Engineer: The target is a DUF4279 domain-containing protein from Cystobacterineae, and the binder is a nanobody. What are the two sequences? The target first: MTHFLNIDLELRGTTGVRELVQALEPSMLVLRVTDTEASLEHREQPQSVEEGLHWLVQVVENLPAEARRHWDACEARTMDVGIQADSQPLATLFPVSRDAMAALLRIGAELLFTVYAPITDRPTRFDGKGA
And the starting nanobody: QVQLQESGGGLVQAGGSLRLSCAASGSTFSFLIDGWYRQAPGKEREFVAAILKHGYAVYADSVKGRFTISRDNAKNTVYLQMNSLKPEDTAVYYCAVVDRDDGLKTYWGQGTQVTVSS

Co-folded model of the target and the binder:
Amino acid sequence: MTHFLNIDLELRGTTGVRELVQALEPSMLVLRVTDTEASLEHREQPQSVEEGLHWLVQVVENLPAEARRHWDACEARTMDVGIQADSQPLATLFPVSRDAMAALLRIGAELLFTVYAPITDRPTRFDGKGA
Amino acid sequence: QVQLQESGGGLVQAGGSLRLSCAASGSTFSFLIDGWYRQAPGKEREFVAAILKHGYAVYADSVKGRFTISRDNAKNTVYLQMNSLKPEDTAVYYCAVVDRDDGLKTYWGQGTQVTVSS
Repeated sequence: MTHFLNIDLELRGTTGVRELVQALEPSMLVLRVTDTEASLEHREQPQSVEEGLHWLVQVVENLPAEARRHWDACEARTMDVGIQADSQPLATLFPVSRDAMAALLRIGAELLFTVYAPITDRPTRFDGKGA
Repeated sequence: QVQLQESGGGLVQAGGSLRLSCAASGSTFSFLIDGWYRQAPGKEREFVAAILKHGYAVYADSVKGRFTISRDNAKNTVYLQMNSLKPEDTAVYYCAVVDRDDGLKTYWGQGTQVTVSS
């Protein structure tokens, strides 16, 4: 069935990324971090896109002032929503409320949806281009 | 450009185990999907397993419960642990990645032979 996976918080910046990640770590699982990029998830699994977005905004809004300056200085701040698609049901809804959209704007975050195609047991026809 | 190198293939008796590795030549930060596919002689390439950026692992029905995919981000390496191997698992195994930063292009490794004798 088509379903919501999780939200990855994706960060890119020139300075302060590691300091920001340190401040986020009490609330976030750190998936990857470099001097200029980071990927994190909330420590708890959200049950919906709406819930996950609100949790992540709350984490950012609760940052100490210095960490919030590092957040604001990022070149990119993205909420990457992962969805596994399937052939059923014929439609699946992932509502994002006005309140969640306003919350994203308050912290200067962008919303990205990554939708993974259905996995099938039937092979893709192989024309030789990938080998 | 991403380059992938498989290792760990070989000859094994039915019921045995092998672990395949796929090492990437550079940063894997932009990889959305790390996957394993296989192709037996005279057959089409088929999906085996994948691990998604969002941490979800997916398996073909024919390997569920026997194969496990995992990722080591520090080593830029994806593993396929293959247990309870059967002769029908005999194939060339390819790793593949989908790279977000290169137009969602799929990159393929060169392949590693797995042969399971009865």

Analyst: Residues are numbered sequentially along each chain. Every structure and every binding outcome we discuss is computed; none is measured in a lab.

Engineer: How does the starting design sit?

Analyst: In the model it leans on CDR1, CDR2 and some framework, with no steady contact from CDR3. In CDR1, the binder's Phe29 lies against the target's Arg32, Glu37, Ala38 and Ser39, while Leu32 touches target Thr114 and Ile33 touches target Tyr116. In CDR2, binder Lys53 forms salt bridges with target Asp8 and Glu10. His54 nestles among several target residues, including Leu5 and Tyr116, and hydrogen-bonds to the backbone of Asp80 and Gly82. Binder Val58 meets target Ile119. One blemish is binder Asp61, which sits near target Asp121, a like charge.

Engineer: The first trial is p.Tyr56Gly + p.Val58Glu, both in CDR2. Would it be a step backward for this binder?

Analyst: No, a step forward: predicted binding improves, and this pair becomes the baseline. Tyr56 had touched target His3 and Leu5, and glycine, with no side chain, gives that up. Glu58 still rests on target Ile119, as valine did. Meanwhile binder His54 gains a hydrogen bond to target Asp80, which may help offset the lost tyrosine. The two swaps arrive together, so neither can claim the gain.

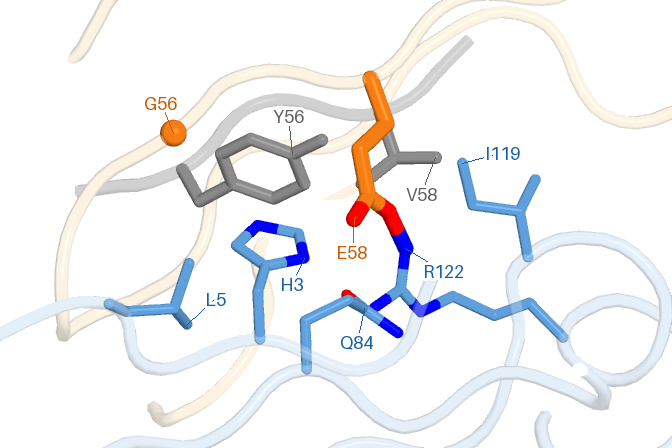
Close-up of p.Tyr56Gly + p.Val58Glu near target His3, Leu5, Gln84, Ile119 and Arg122, with the old side chains gray, the new ones orange and the target's residues blue. Only one of the repeated predictions is pictured each time, with dashes for its possible hydrogen bonds; the discussion ignores those that don't recur across predictions.

Engineer: Next is p.Phe29Tyr + p.Val98Trp, in CDR1 and CDR3. I'm tempted to drop it from the panel. Would that mean missing a better binder?

Analyst: No, it is expected to bind about the same, so the baseline stays. Phe29 spans target Arg32, Glu37, Ala38 and Ser39, but Tyr29 keeps only Arg32. Val98 has no steady partner, whereas Trp98 reaches target Phe126. Binder Asn73 also loses its contacts with target Leu31 and Arg32. The new aromatic contact probably just balances those losses.

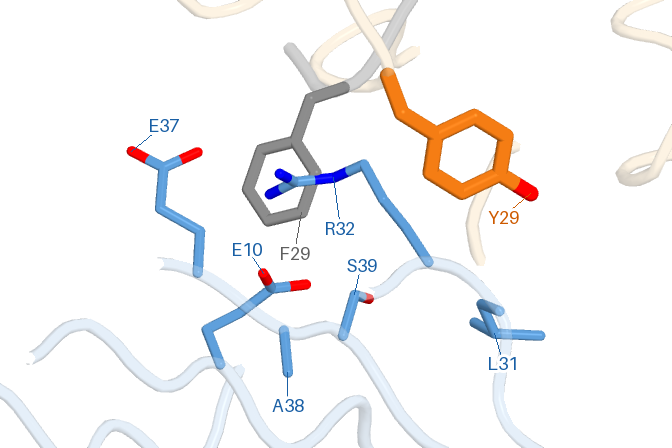
Close-up of p.Phe29Tyr near target Glu10, Leu31, Arg32, Glu37, Ala38 and Ser39.

Engineer: Does the p.Leu32Ile + p.Thr106Ser variant enhance binding of the binder to the target?

Analyst: No, predicted binding is essentially unaltered, and the baseline holds. Leu32 in CDR1 touches target Thr114; Ile32 instead has a faint contact with target Tyr116. Residue 106, in CDR3, has no steady target contact as threonine or as serine. Leucine and isoleucine are similar in size and equally nonpolar, which may be why little changes.

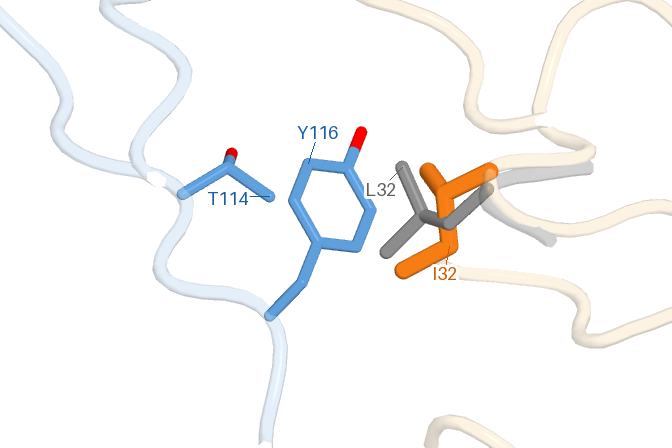
Close-up of p.Leu32Ile near target Thr114 and Tyr116.

Engineer: Would p.Glu58Thr + p.Thr106Leu be a step backward?

Analyst: No, more like standing still in the predictions, so the baseline is unchanged. Thr58 loses the contact Glu58 had with target Ile119. On the CDR3 side, Leu106 picks up target Phe126, where threonine had nothing steady. One nonpolar contact is plausibly traded for another, though the pair can't show what either swap does alone.

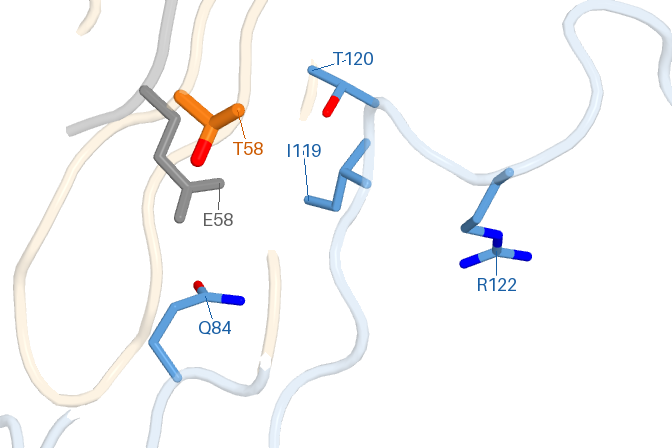
Close-up of p.Glu58Thr near target Gln84, Ile119, Thr120 and Arg122.

Engineer: I'm tempted to drop p.Ile33Asn + p.Leu52Asp too. Would I miss a better binder?

Analyst: No, drop it; binding is predicted to decline, and the baseline stays. Ile33 lies against target Tyr116, but Asn33 loses that and only grazes target Arg122. Asp52 still touches Tyr116, as Leu52 did. Nearby, binder Leu32 lets go of target Thr114, while His54 gains target Val81. Putting polar and charged groups where two nonpolar side chains met an aromatic ring is a likely cause, but the blame can't be divided between them.

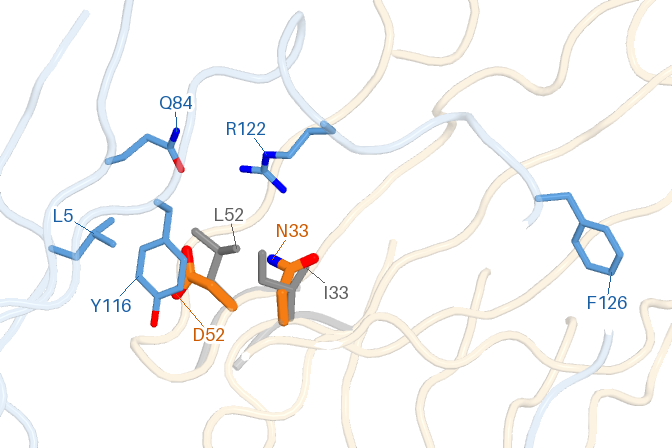
Close-up of p.Ile33Asn + p.Leu52Asp near target Leu5, Gln84, Tyr116, Arg122 and Phe126.

Engineer: Does the p.Leu32Phe + p.Thr106Lys variant enhance binding?

Analyst: No, it reduces predicted binding by a large margin, so the baseline remains. Before the swaps, Leu32 touches target Thr114 and Thr106 touches nothing steadily. Afterward the model can't place the binder with any confidence, so there are no reliable new contacts to read. The cause stays open, including which swap is responsible.

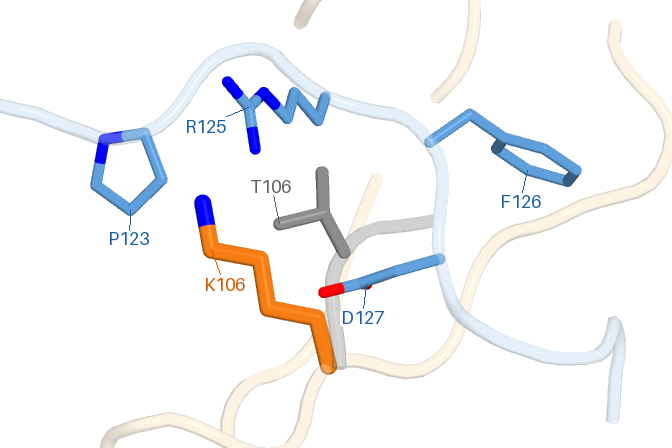
Close-up of p.Thr106Lys near target Pro123, Arg125, Phe126 and Asp127.

Engineer: Would p.Leu52Phe + p.Val98Leu be a step backward?

Analyst: No, the prediction is again a standstill, and the baseline is kept. Phe52 holds target Tyr116, as leucine did, and adds Ile119. Leu98 reaches target Phe126, and binder Arg100 forms a salt bridge with target Asp80. Against that, Asn73 loses its hydrogen bond to the backbone of target Leu31. The contacts look richer, yet they don't explain why the ranking fails to rise.

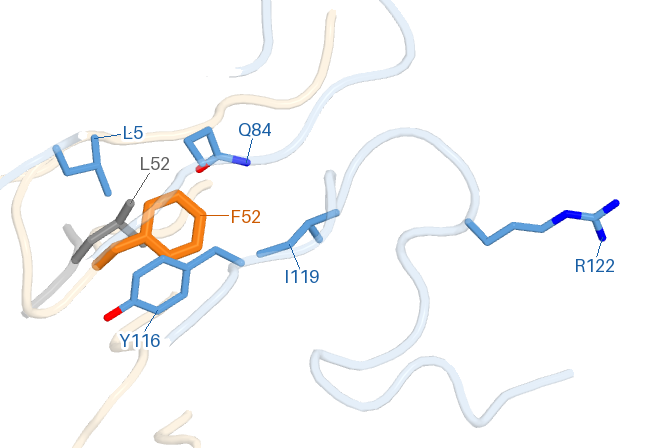
Close-up of p.Leu52Phe near target Leu5, Gln84, Tyr116, Ile119 and Arg122.

Engineer: p.Thr28Ile + p.Phe29Tyr, both in CDR1: is this one to drop, or would I miss a better binder?

Analyst: You wouldn't miss one; it is modelled to bind about the same, and the baseline stands. Thr28 only grazes target Arg32, and Ile28 loses even that. Tyr29 keeps Arg32 and adds Leu31, but gives up Glu37, Ala38 and Ser39. Binder Arg100 gains a salt bridge with target Glu10 while Lys53 loses one with Asp80, so the charge pairing may roughly even out.

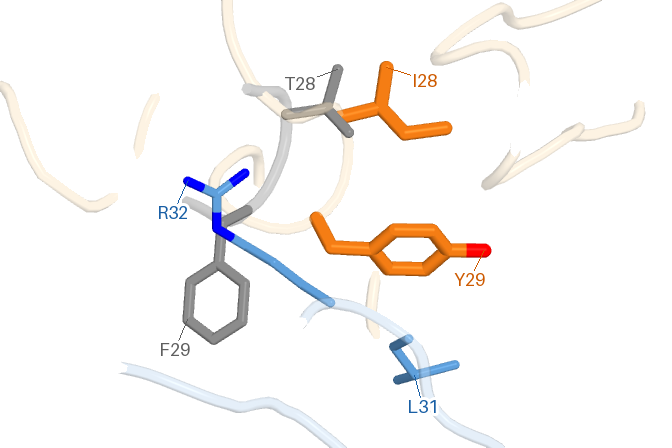
Close-up of p.Thr28Ile + p.Phe29Tyr near target Leu31 and Arg32, with the old binder laid onto the new pose.

Engineer: Does the p.Phe31Ile + p.Glu58Pro variant enhance binding?

Analyst: Yes, predicted binding is enhanced, and both swaps join the baseline. Phe31 in CDR1 had no steady contact; at Ile31 the backbone hydrogen-bonds to target Arg32. Pro58 still touches target Ile119, as Glu58 did. Binder Phe29 also gains a backbone hydrogen bond to Arg32, and Lys53 gains a hydrogen bond to target Ser39, though it loses its salt bridge with Asp80. The firmer hold around Arg32 may contribute, but the trial doesn't separate the swaps.

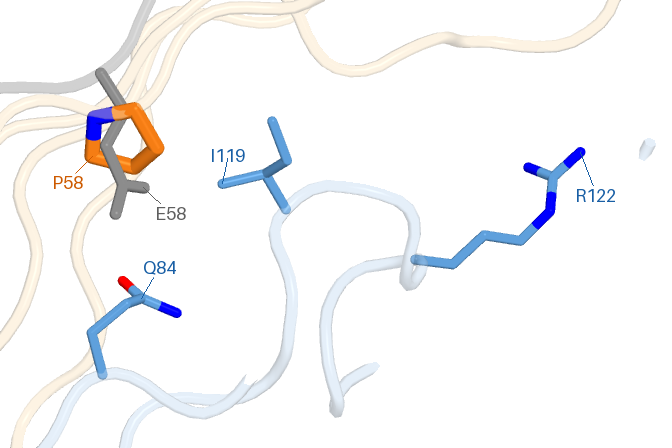
Close-up of p.Glu58Pro near target Gln84, Ile119 and Arg122.

Engineer: Would p.Leu52Asn + p.Leu104Phe be a step backward?

Analyst: No, a step forward in the predictions, and the pair enters the baseline. Asn52 keeps the contact with target Tyr116 that Leu52 had. Residue 104, in CDR3, has no steady target contact before or after. The whole pose shifts, though: binder Ile33 and Phe47 now reach target Phe126, and Tyr37 hydrogen-bonds to the backbone of target Arg125, while Arg100 loses its salt bridge with Glu10. The added nonpolar contact with Phe126 may help, but which swap prompts the shift is unclear.

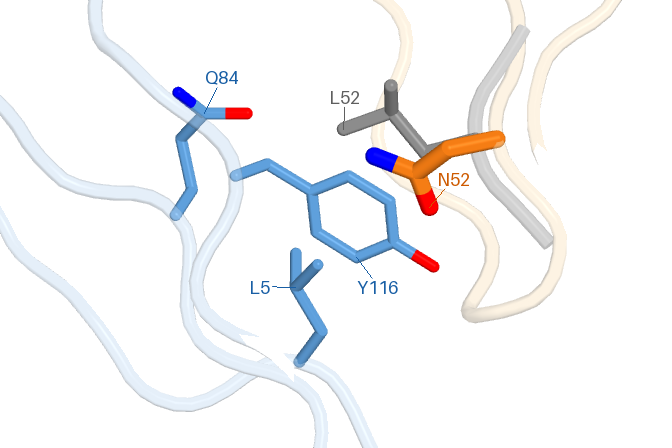
Close-up of p.Leu52Asn near target Leu5, Gln84 and Tyr116.

Engineer: I'm tempted to drop p.Leu32Ala, a single swap. Would that mean missing a better binder?

Analyst: No, drop it; binding is predicted to decline, and the baseline stays. Leu32 now lies against target Tyr116, and Ala32 scarcely reaches it. The contacts of Ile33 and Phe47 with target Phe126 disappear too, despite a regained salt bridge between Lys53 and target Asp80. With only one swap, the loss belongs to it: alanine is probably too small to fill leucine's place.

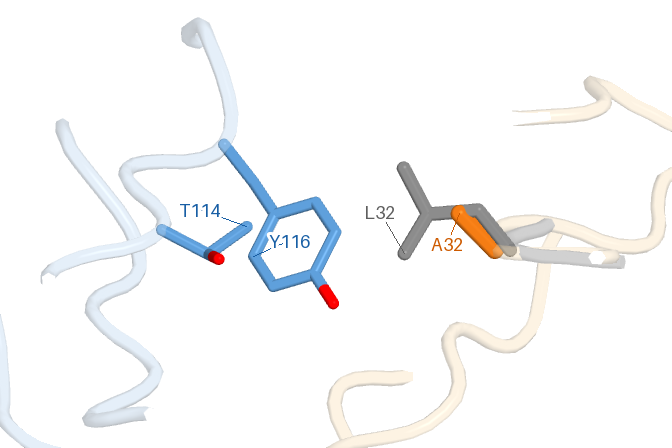
Close-up of p.Leu32Ala near target Thr114 and Tyr116.

Engineer: Does the p.Phe29His + p.Asn52Leu variant enhance binding?

Analyst: No, it reduces predicted binding, so the baseline is unchanged. His29 keeps target Arg32, including the backbone hydrogen bond, but loses Glu37 and Ala38. Leu52, a return to the original residue, still touches target Tyr116. The pose shifts again, and Ile33 loses target Phe126. Histidine's smaller, more polar ring may cover this patch less well than phenylalanine, though undoing Asn52 could matter as much.

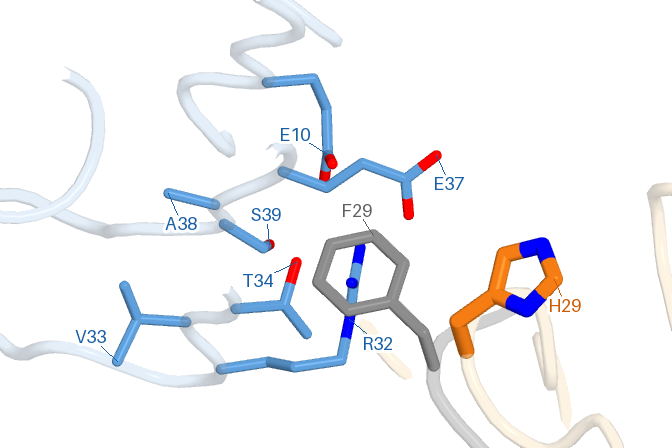
Close-up of p.Phe29His near target Glu10, Arg32, Val33, Thr34, Glu37, Ala38 and Ser39.

Engineer: p.Pro58Glu puts glutamate back at 58. Would it be a step backward?

Analyst: No, a step forward: binding is predicted to improve, and Glu58 returns to the baseline. Pro58 touches only target Ile119. Glu58 touches Ile119 and Pro118, and its side chain hydrogen-bonds to the backbone of Ile119. Binder Phe47 also gains target Thr120. This swap stands alone, so the gain is its own, and the likely reason is that glutamate's side chain can hydrogen-bond where proline's cannot.

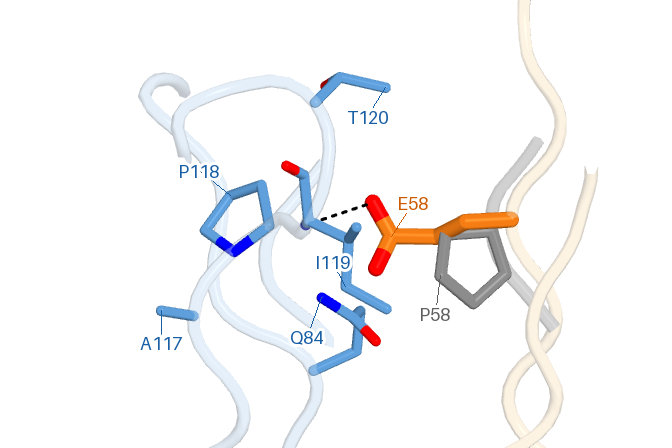
Close-up of p.Pro58Glu near target Gln84, Ala117, Pro118, Ile119 and Thr120.

Engineer: Should p.Ile33Thr be dropped, or would I lose a better binder?

Analyst: Drop it; the models expect weaker binding, and the baseline holds. Thr33 still touches target Tyr116, as Ile33 did, but contacts loosen nearby: Phe47 loses Thr120, Glu58 loses Pro118, and Lys53 loses its packing on Arg32. Another lone swap, it suggests that threonine, smaller and more polar, is a poorer partner for the tyrosine ring.

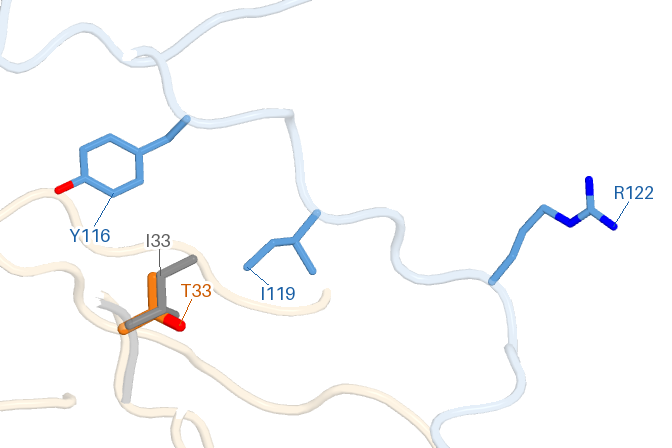
Close-up of p.Ile33Thr near target Tyr116, Ile119 and Arg122.

Engineer: Does the p.Phe29Ile + p.Ile33Val variant enhance binding?

Analyst: No, predicted binding falls sharply, and the baseline stays. Ile29 keeps target Arg32 but loses the backbone hydrogen bond to it, along with Glu37 and Ala38. Val33 still touches target Tyr116. Ile31 also loses its backbone hydrogen bond to Arg32. Losing the aromatic ring at 29 is a plausible contributor, but the slightly smaller residue at 33 can't be ruled out.

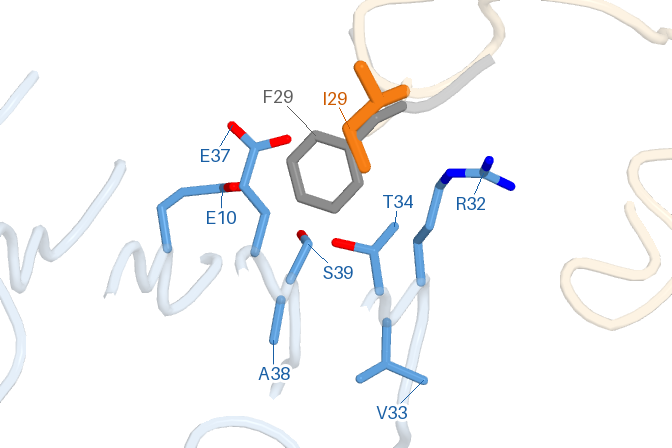
Close-up of p.Phe29Ile near target Glu10, Arg32, Val33, Thr34, Glu37, Ala38 and Ser39.

Engineer: So which design is the overall best?

Analyst: The baseline as it now stands, with p.Phe31Ile, p.Leu52Asn, p.Tyr56Gly, p.Val58Glu and p.Leu104Phe relative to the start. It is predicted to bind far better than the starting design, with a confident modelled interface: QVQLQESGGGLVQAGGSLRLSCAASGSTFSILIDGWYRQAPGKEREFVAAINKHGGAEYADSVKGRFTISRDNAKNTVYLQMNSLKPEDTAVYYCAVVDRDDGFKTYWGQGTQVTVSS

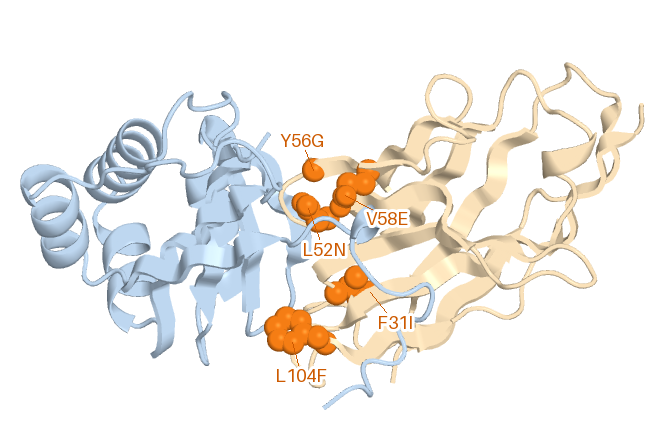
The whole final complex, with the target pale blue, the binder pale orange and the side chains that differ from the start shown as orange spheres.

Engineer: What does this target want from a binder?

Analyst: The predictions favor a nonpolar CDR1. Keep phenylalanine at 29, against target Arg32, Glu37 and Ala38; tyrosine holds level in paired trials, while the pairs carrying histidine or isoleucine fall. Keep leucine at 32, since alanine alone weakens predicted binding, and isoleucine at 33, since threonine alone does too. Isoleucine at 31 looks favorable, but it was only tried alongside another swap.

In CDR2, glutamate at 58 beats proline when tested alone, by hydrogen-bonding beside target Ile119. Asparagine at 52 and glycine at 56 come with gains, though always in company. Lys53, facing target Asp8 and Glu10, and His54, in its pocket of contacts, are never varied, so their importance is inferred from contacts alone.

Avoid shrinking residue 32 or making 33 more polar. Don't count on extra CDR3 contacts either: reaching target Phe126 from 98 or 106 brings no predicted gain in the pairs tried.